Designing a nanobody against UPF0122 protein DWX20_04690

The target is UPF0122 protein DWX20_04690 from Erysipelotrichaceae: MQSKLYYNSLLDFYEKLLTQKQQEICNFYFRDDLSLQEISELVSTSRAAIHDTIKRCRIELDSYEEKLCMHASYTKRCKLYDKIRKVGSAKVVKLIDQCLDTEID

The starting nanobody, numbered sequentially rather than by an antibody scheme: EVQLVESGGGLVQAGGSLGLSCSASGLTSGKYDSGWYRQAPGKQREFVARIDYGGSTGYADTVKGRFTISRDNAKNTVYLQMNSLKPEDTAVYYCSSYEKFRGYYWGQGTLVTVSS

Folding the sequences together gives this model.
């Protein structure tokens, strides 16, 4: 089973593809690390309904990553950027940082 | 490297007030969401308060109305003002920060003891 940290990373790429209600509950659960009980008190919704929403969000996020691979590709590129920084000239490192800026902004 | 340092913990009488701060260094974008959590001995860590980069806040029901989270983006510092303290507020308080695409960072914690 994938960790909360992993799904938090997927939310960085895909959260806008979820409904607003899904975003709210998933941000509480994955980003803020609230328990189901804590979330149910904040949004006045049963623990069972929150659990179902989180389950659906995991499935949708997994489907987006399987099709789009934005998180996996970013992770691979970051490893390569780090290797280039270690051997590159100051001019090369500056260009690598510009590449990274285009991916974050 | 990103480091979070909590300060302001200590011993305080019930009914009193205490202000915590969390200073962040090494953040790359300056755009980060922050939160406060606490853990009493023998209990699970629980959510206390959050503040996003835009300043929107949220609180656990147990502290709502008594605690206030705020931030100073120029200083990369997040604050927790705790008023009307109760013995039940005794815990180690941890700050956290999340930088999008970069990850989570946690402080080492600061102890708050509320005596009756």
């Amino acid at each position: 089973m994938q960790s909360k940290l992993y799904y938090n990373s997927l939310l960085d790429f895909y959260e806008k593809l979820l409904t607003q209600k899904q975003q709210e509950i998933c941000n509480f659960y994955f980003r803020d690390d609230l328990s189901l009980q804590e979330i149910s008190e904040l949004v006045s919704t049963s623990r069972a309904a929150i659990h179902d929403t989180i389950k659906r969000c995991r499935i949708e996020l997994d489907s987006y990553e399987e099709k789009l691979c934005m998180h996996a590709s970013y992770t691979k590129r970051c490893k390569l950027y780090d290797k280039i920084r270690k051997v590159g000239s100051a001019k090369v490192v500056k260009l690598i940082d510009q590449c990274l800026d285009t991916e974050i902004d | 490297e990103v480091q979070l340092v909590e300060s302001g913990g200590g011993l305080v009488q019930a009914g009193g007030s205490l202000g915590l701060s969390c200073s962040a260094s090494g953040l790359t974008s300056g755009k980060y969401d922050s939160g406060w959590y606490r853990q009493a001995p023998g209990k699970q860590r629980e959510f206390v308060a959050r503040i996003d980069y835009g300043g929107s806040t949220g609180y656990a029901d147990t502290v709502k109305g008594r605690f206030t989270i705020s931030r100073d983006n120029a200083k990369n510092t997040v604050y927790l003002q705790m008023n009307s303290l109760k013995p039940e507020d005794t815990a180690v308080y941890y700050c956290s920060s999340y930088e999008k695409f970069r990850g989570y960072y946690w402080g080492q914690g600061t102890l708050v003891t509320v005596s009756s």

All structures and outcomes here are computed by a structural model, so they are plausible predictions that no measurement has verified.

Design 1. What does Y98→F in the nanobody's CDR3 do?

Result: It is predicted to be harmful. Y98 lies against target N8, D12 and R31, hydrogen-bonding to the latter two. Phenylalanine lacks the hydroxyl, which may explain the decline, though the model cannot place this variant reliably. The starting sequence remains the incumbent, the best design so far.

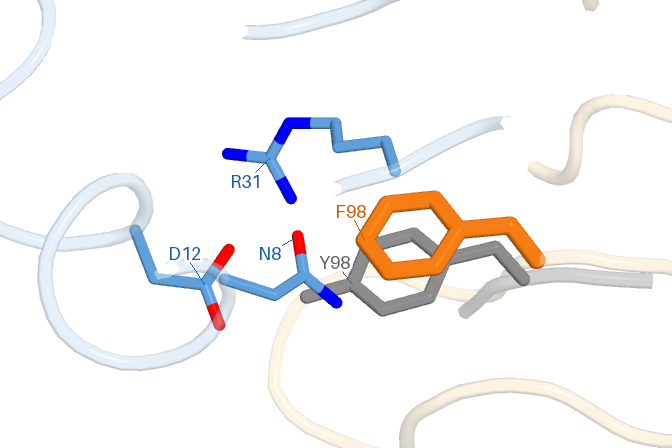
Y98→F near target N8, D12 and R31, with the old side chain gray, the new one orange and target residues blue. Throughout, dashed lines are the polar contacts of just the one model drawn; only those that persist from model to model count as bonds in the text.

Design 2. How does F101→A, also in CDR3, fare?

Result: Predicted affinity falls sharply. F101 rests on target D12, F13 and I104, and its backbone hydrogen-bonds to D12. Alanine probably leaves that partly hydrophobic patch uncovered, but its binding mode is uncertain.

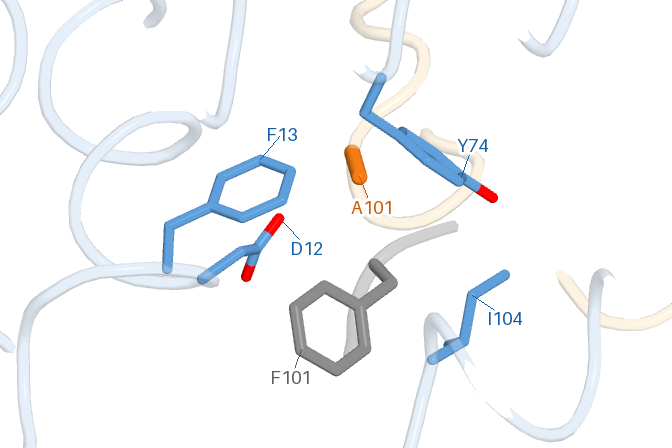
F101→A near target D12, F13, Y74 and I104.

Design 3. What about F101→W?

Result: It underperforms badly in silico. No dependable complex emerges, and one possibility is that the broad, rigid indole cannot fit beside target F13 and I104.

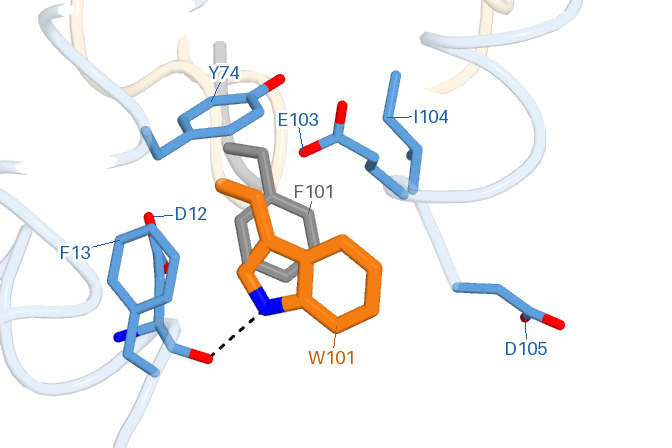
F101→W near target D12, F13, Y74 and I104.

Design 4. What follows from R50→A and Y59→N in CDR2, with Y98→W?

Result: The trio ranks far lower. Alanine removes R50's salt bridge to target D32 and its contact with F28, and tryptophan replaces Y98's hydrogen-bonding phenol, while Y59 only grazes target L42. The new arrangement is unresolved, and no one mutation can be blamed.

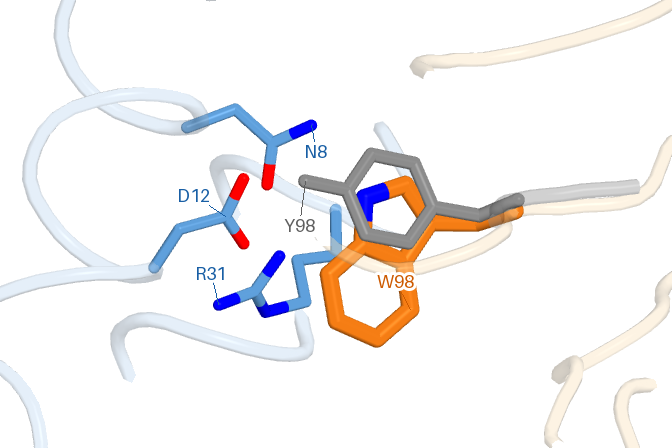
Y98→W near target N8, D12 and R31.

Design 5. How does F101→T compare with the incumbent?

Result: It is predicted to diminish binding greatly, again without a trustworthy complex. Short, branched threonine may lack the reach to cover target F13. The starting sequence stays in place.

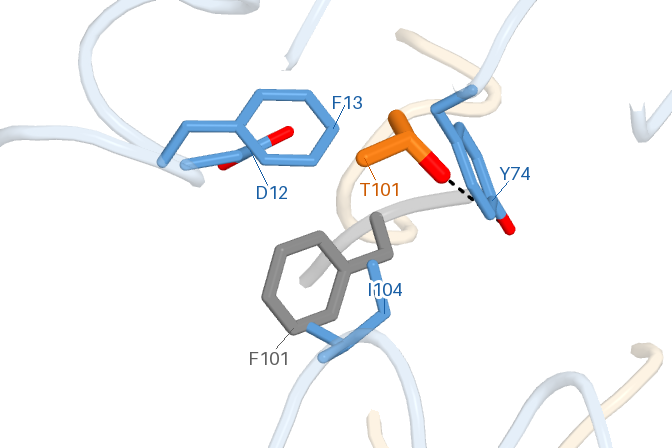
F101→T near target D12, F13, Y74 and I104.

Design 6. What happens with G58→F in CDR2 and F101→K?

Result: The pair ranks higher and becomes the incumbent. F58 meets target F28, where glycine had no lasting contact. K101 keeps the backbone bond to target D12, lies along F13 and Y74, and hydrogen-bonds to Y74 and the E103 backbone. Binder K100 also gains a salt bridge to target E15. Lysine's long, flexible chain may supply reach without tryptophan's bulk, but the two mutations' contributions cannot be separated.

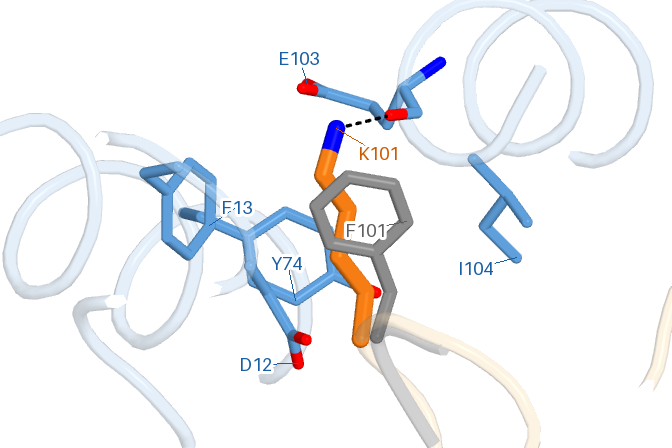
F101→K near target D12, F13, Y74, E103 and I104.

Design 7. What is the effect of R50→L, Y98→F and CDR3's K100→R?

Result: Together they are predicted to be harmful. L50 touches target F28 and D32 but cannot form the salt bridge, and F98 loses hydrogen bonds to N8 and D12. R100 pairs with target D12 instead of E15 and approaches the positive R31. The lost polar contacts may outweigh the gains, and design 6 is retained.

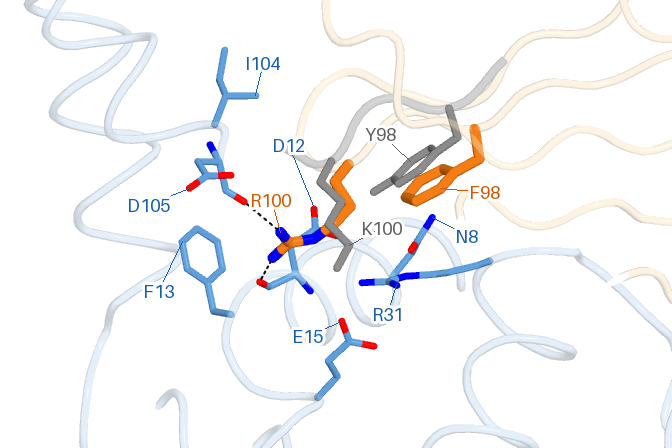
K100→R and Y98→F near target N8, D12, E15 and R31.

Design 8. How do K31→Y in CDR1, Y98→N and K101→N perform?

Result: They underperform by a wide margin in silico. Binder K31 only skims target D105, whereas Y98 bonds to N8 and D12, and K101 reaches F13 and E103. Shortening both CDR3 side chains could undo these contacts, but the structure is too uncertain to assign a cause.

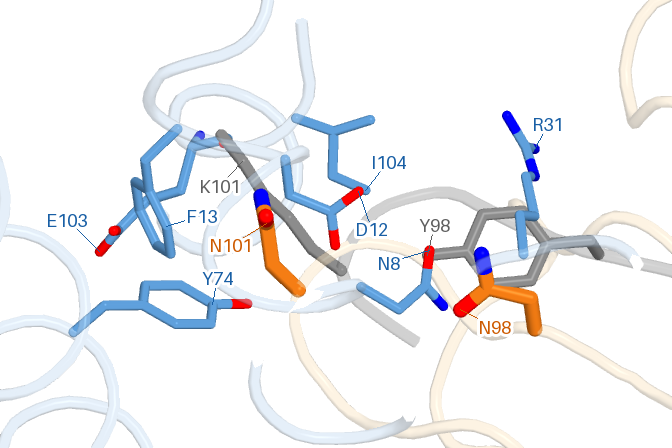
K101→N and Y98→N near target N8, D12, F13, R31 and E103.

Design 9. What comes of Y59→R with E99→A and K100→R in CDR3?

Result: Predicted affinity rises, and all three carry forward. R100 keeps the salt bridge to target E15 and adds contact with R31, despite their like charges. Position 59 still only brushes target L42, and 99 has no steady partner. Extra positive charge may suit this acidic surface, but the contacts do not single out a cause.

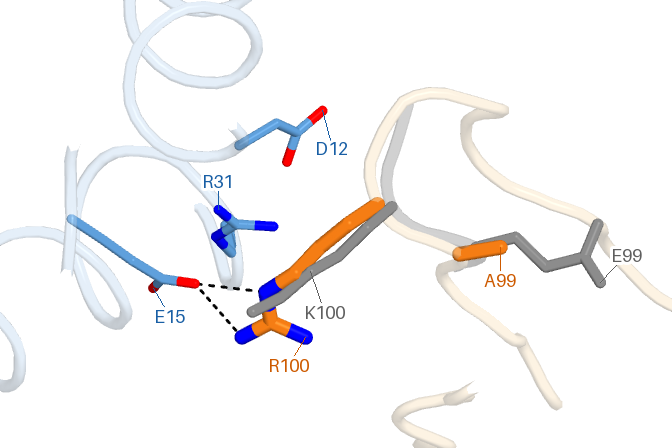
K100→R and E99→A near target D12, E15 and R31.

Design 10. What does Y98→F do on this background?

Result: It ranks lower. F98 stays against target R31 but loses the hydrogen bonds to N8 and D12, suggesting that a ring here benefits from a hydroxyl facing these polar residues.

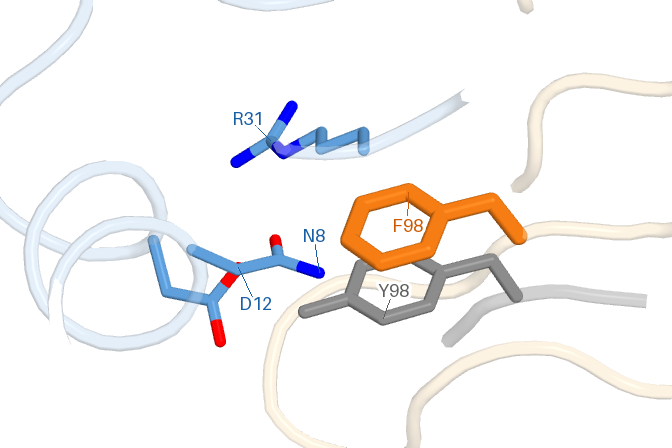
Y98→F near target N8, D12 and R31.

Design 11. How does D33→R in the binder's CDR1 fare?

Result: It is predicted to diminish binding. The aspartate had no steady partner, while R33 forms a salt bridge with target D32 and a hydrogen bond with N27. However, it sits against the positive target R31, and binder Y37 loses packing with D32. Crowding with binder R50, which also pairs with D32, may offset the new bonds.

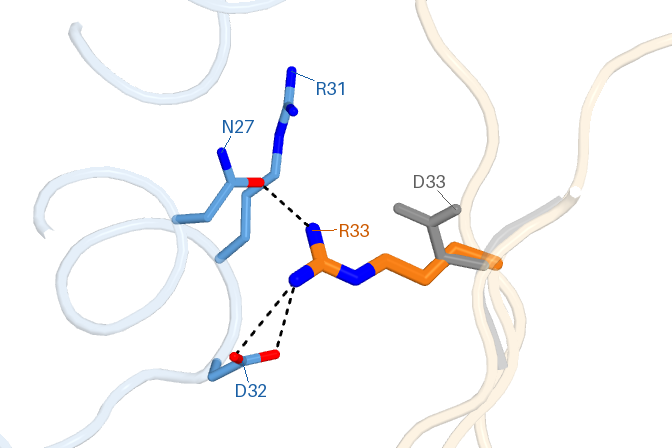
D33→R near target N27, R31 and D32.

Design 12. What about R50→F with R102→S and Y104→F in CDR3?

Result: Predicted affinity drops steeply. In the incumbent, R50 pairs with target D32, R102 leans on I104, and Y104 hydrogen-bonds to N8 and the R31 backbone. Each is put at risk, but with no reliable complex their shares are unknown.

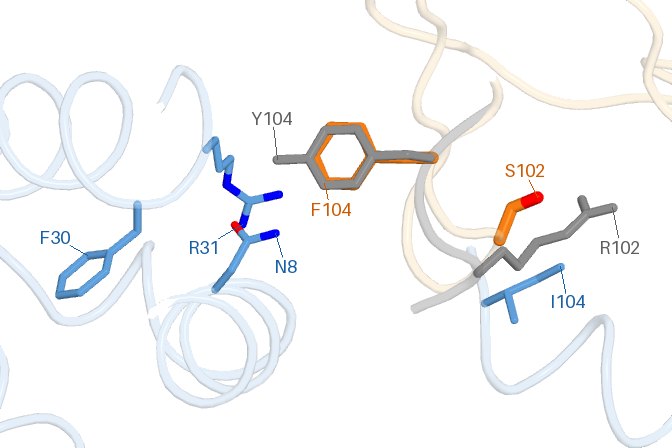
Y104→F and R102→S, laid onto the earlier design's pose, near target N8, F30, R31 and I104.

Design 13. What results from S29→N in CDR1, R50→Q and F58→L?

Result: The set ranks far lower. Q50 hardly reaches target D32, leaving that aspartate without its salt bridge, a plausible cause. L58 still contacts target F28 and adds L42, while N29 loses only a glancing touch with D105. Design 9 remains the incumbent.

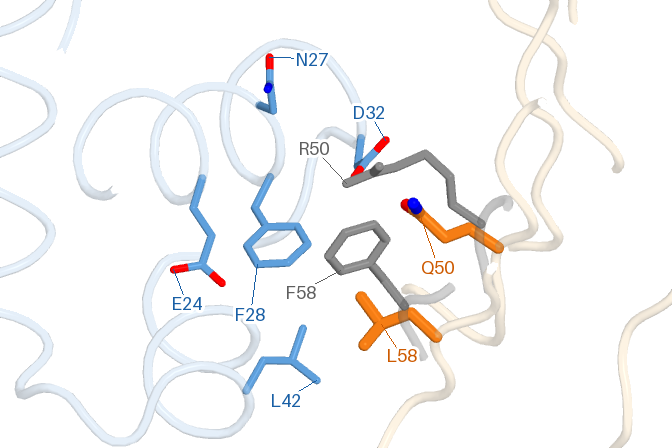
F58→L and R50→Q near target F28, D32 and L42.

Design 14. What happens when D33→R, R50→L and Y98→F are combined?

Result: They outperform the incumbent in silico and replace it. R33 takes over the salt bridge to target D32, and L50 nestles against F28, D32 and L34. Binder F47 and F58 gain contact with target L42, although F98 again loses the hydrogen bonds.

D33→R and Y98→F each ranked lower alone, and L50 with F98 lost in design 7, where R33 was absent. Positions 33 and 50 therefore seem to cooperate, with one arginine serving target D32 and leucine covering its hydrophobic neighbors.

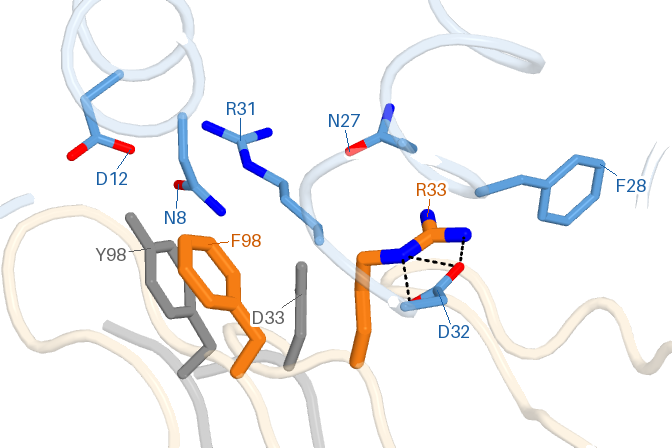
Y98→F and D33→R near target N8, D12, N27, R31 and D32.

Design 15. What does R33→T do?

Result: It is predicted to be very harmful. Threonine scarcely reaches target D32, giving up the salt bridge and the contacts with N27 and R31, while binder L50 slips off target L34. This supports the idea that D32 needs a positive partner, and R33 is kept.

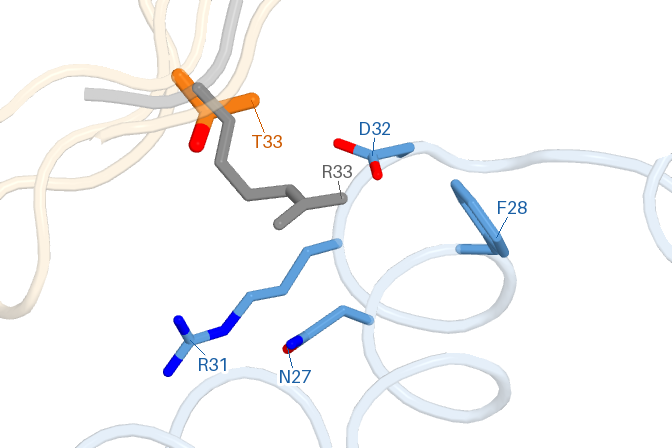
R33→T near target N27, F28, R31 and D32.

Design 16. How does F98→N fare?

Result: It is predicted to boost binding and becomes the incumbent. N98 gives up contact with target N8 but hydrogen-bonds to the R31 backbone, which phenylalanine's ring cannot do. Binder Y53 also settles against target R31, while Y104 loses hydrogen bonds to N8 and the F30 backbone. A polar group seems useful at 98. Asparagine's poor showing in design 8 involved other mutations, another background and a comparison with tyrosine.

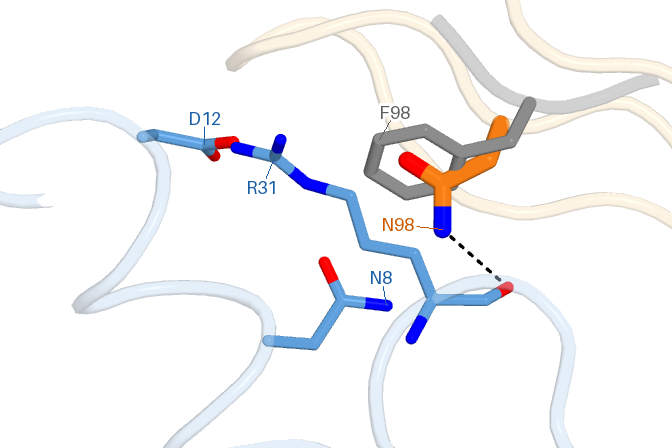
F98→N near target N8, D12 and R31.

Design 16 is the best overall and ranks far above the start, with a confidently modelled interface. It carries D33→R, R50→L, G58→F, Y59→R, Y98→N, E99→A, K100→R and F101→K.

Its sequence is: EVQLVESGGGLVQAGGSLGLSCSASGLTSGKYRSGWYRQAPGKQREFVALIDYGGSTFRADTVKGRFTISRDNAKNTVYLQMNSLKPEDTAVYYCSSNARKRGYYWGQGTLVTVSS

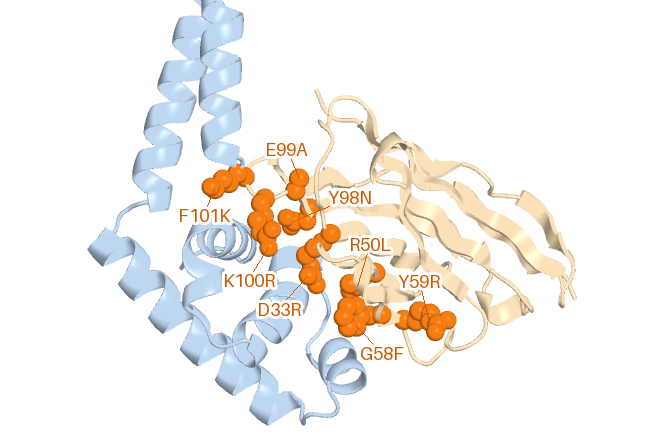
The final complex, with the target pale blue, the binder pale orange and side chains that differ from the start as orange spheres.

The predictions favor a binder that gives target D32 a single arginine partner, best supplied from position 33 with leucine at 50. That leucine, with binder F47 and F58, covers the hydrophobic target residues F28, L34 and L42. In the framework, binder Y37 bonds to the target D32 backbone and R45 pairs with target D33.

In CDR3, they favor a hydrogen-bonding side chain at 98 beside target R31 and a positive one at 100 for E15. Position 101 appears to need length to cover target F13 and I104, as lysine or phenylalanine provides, while its backbone bonds to D12.

The predictions argue against short side chains or tryptophan at 101, phenylalanine at 98, arginines at both 33 and 50, and leaving target D32 without a salt bridge.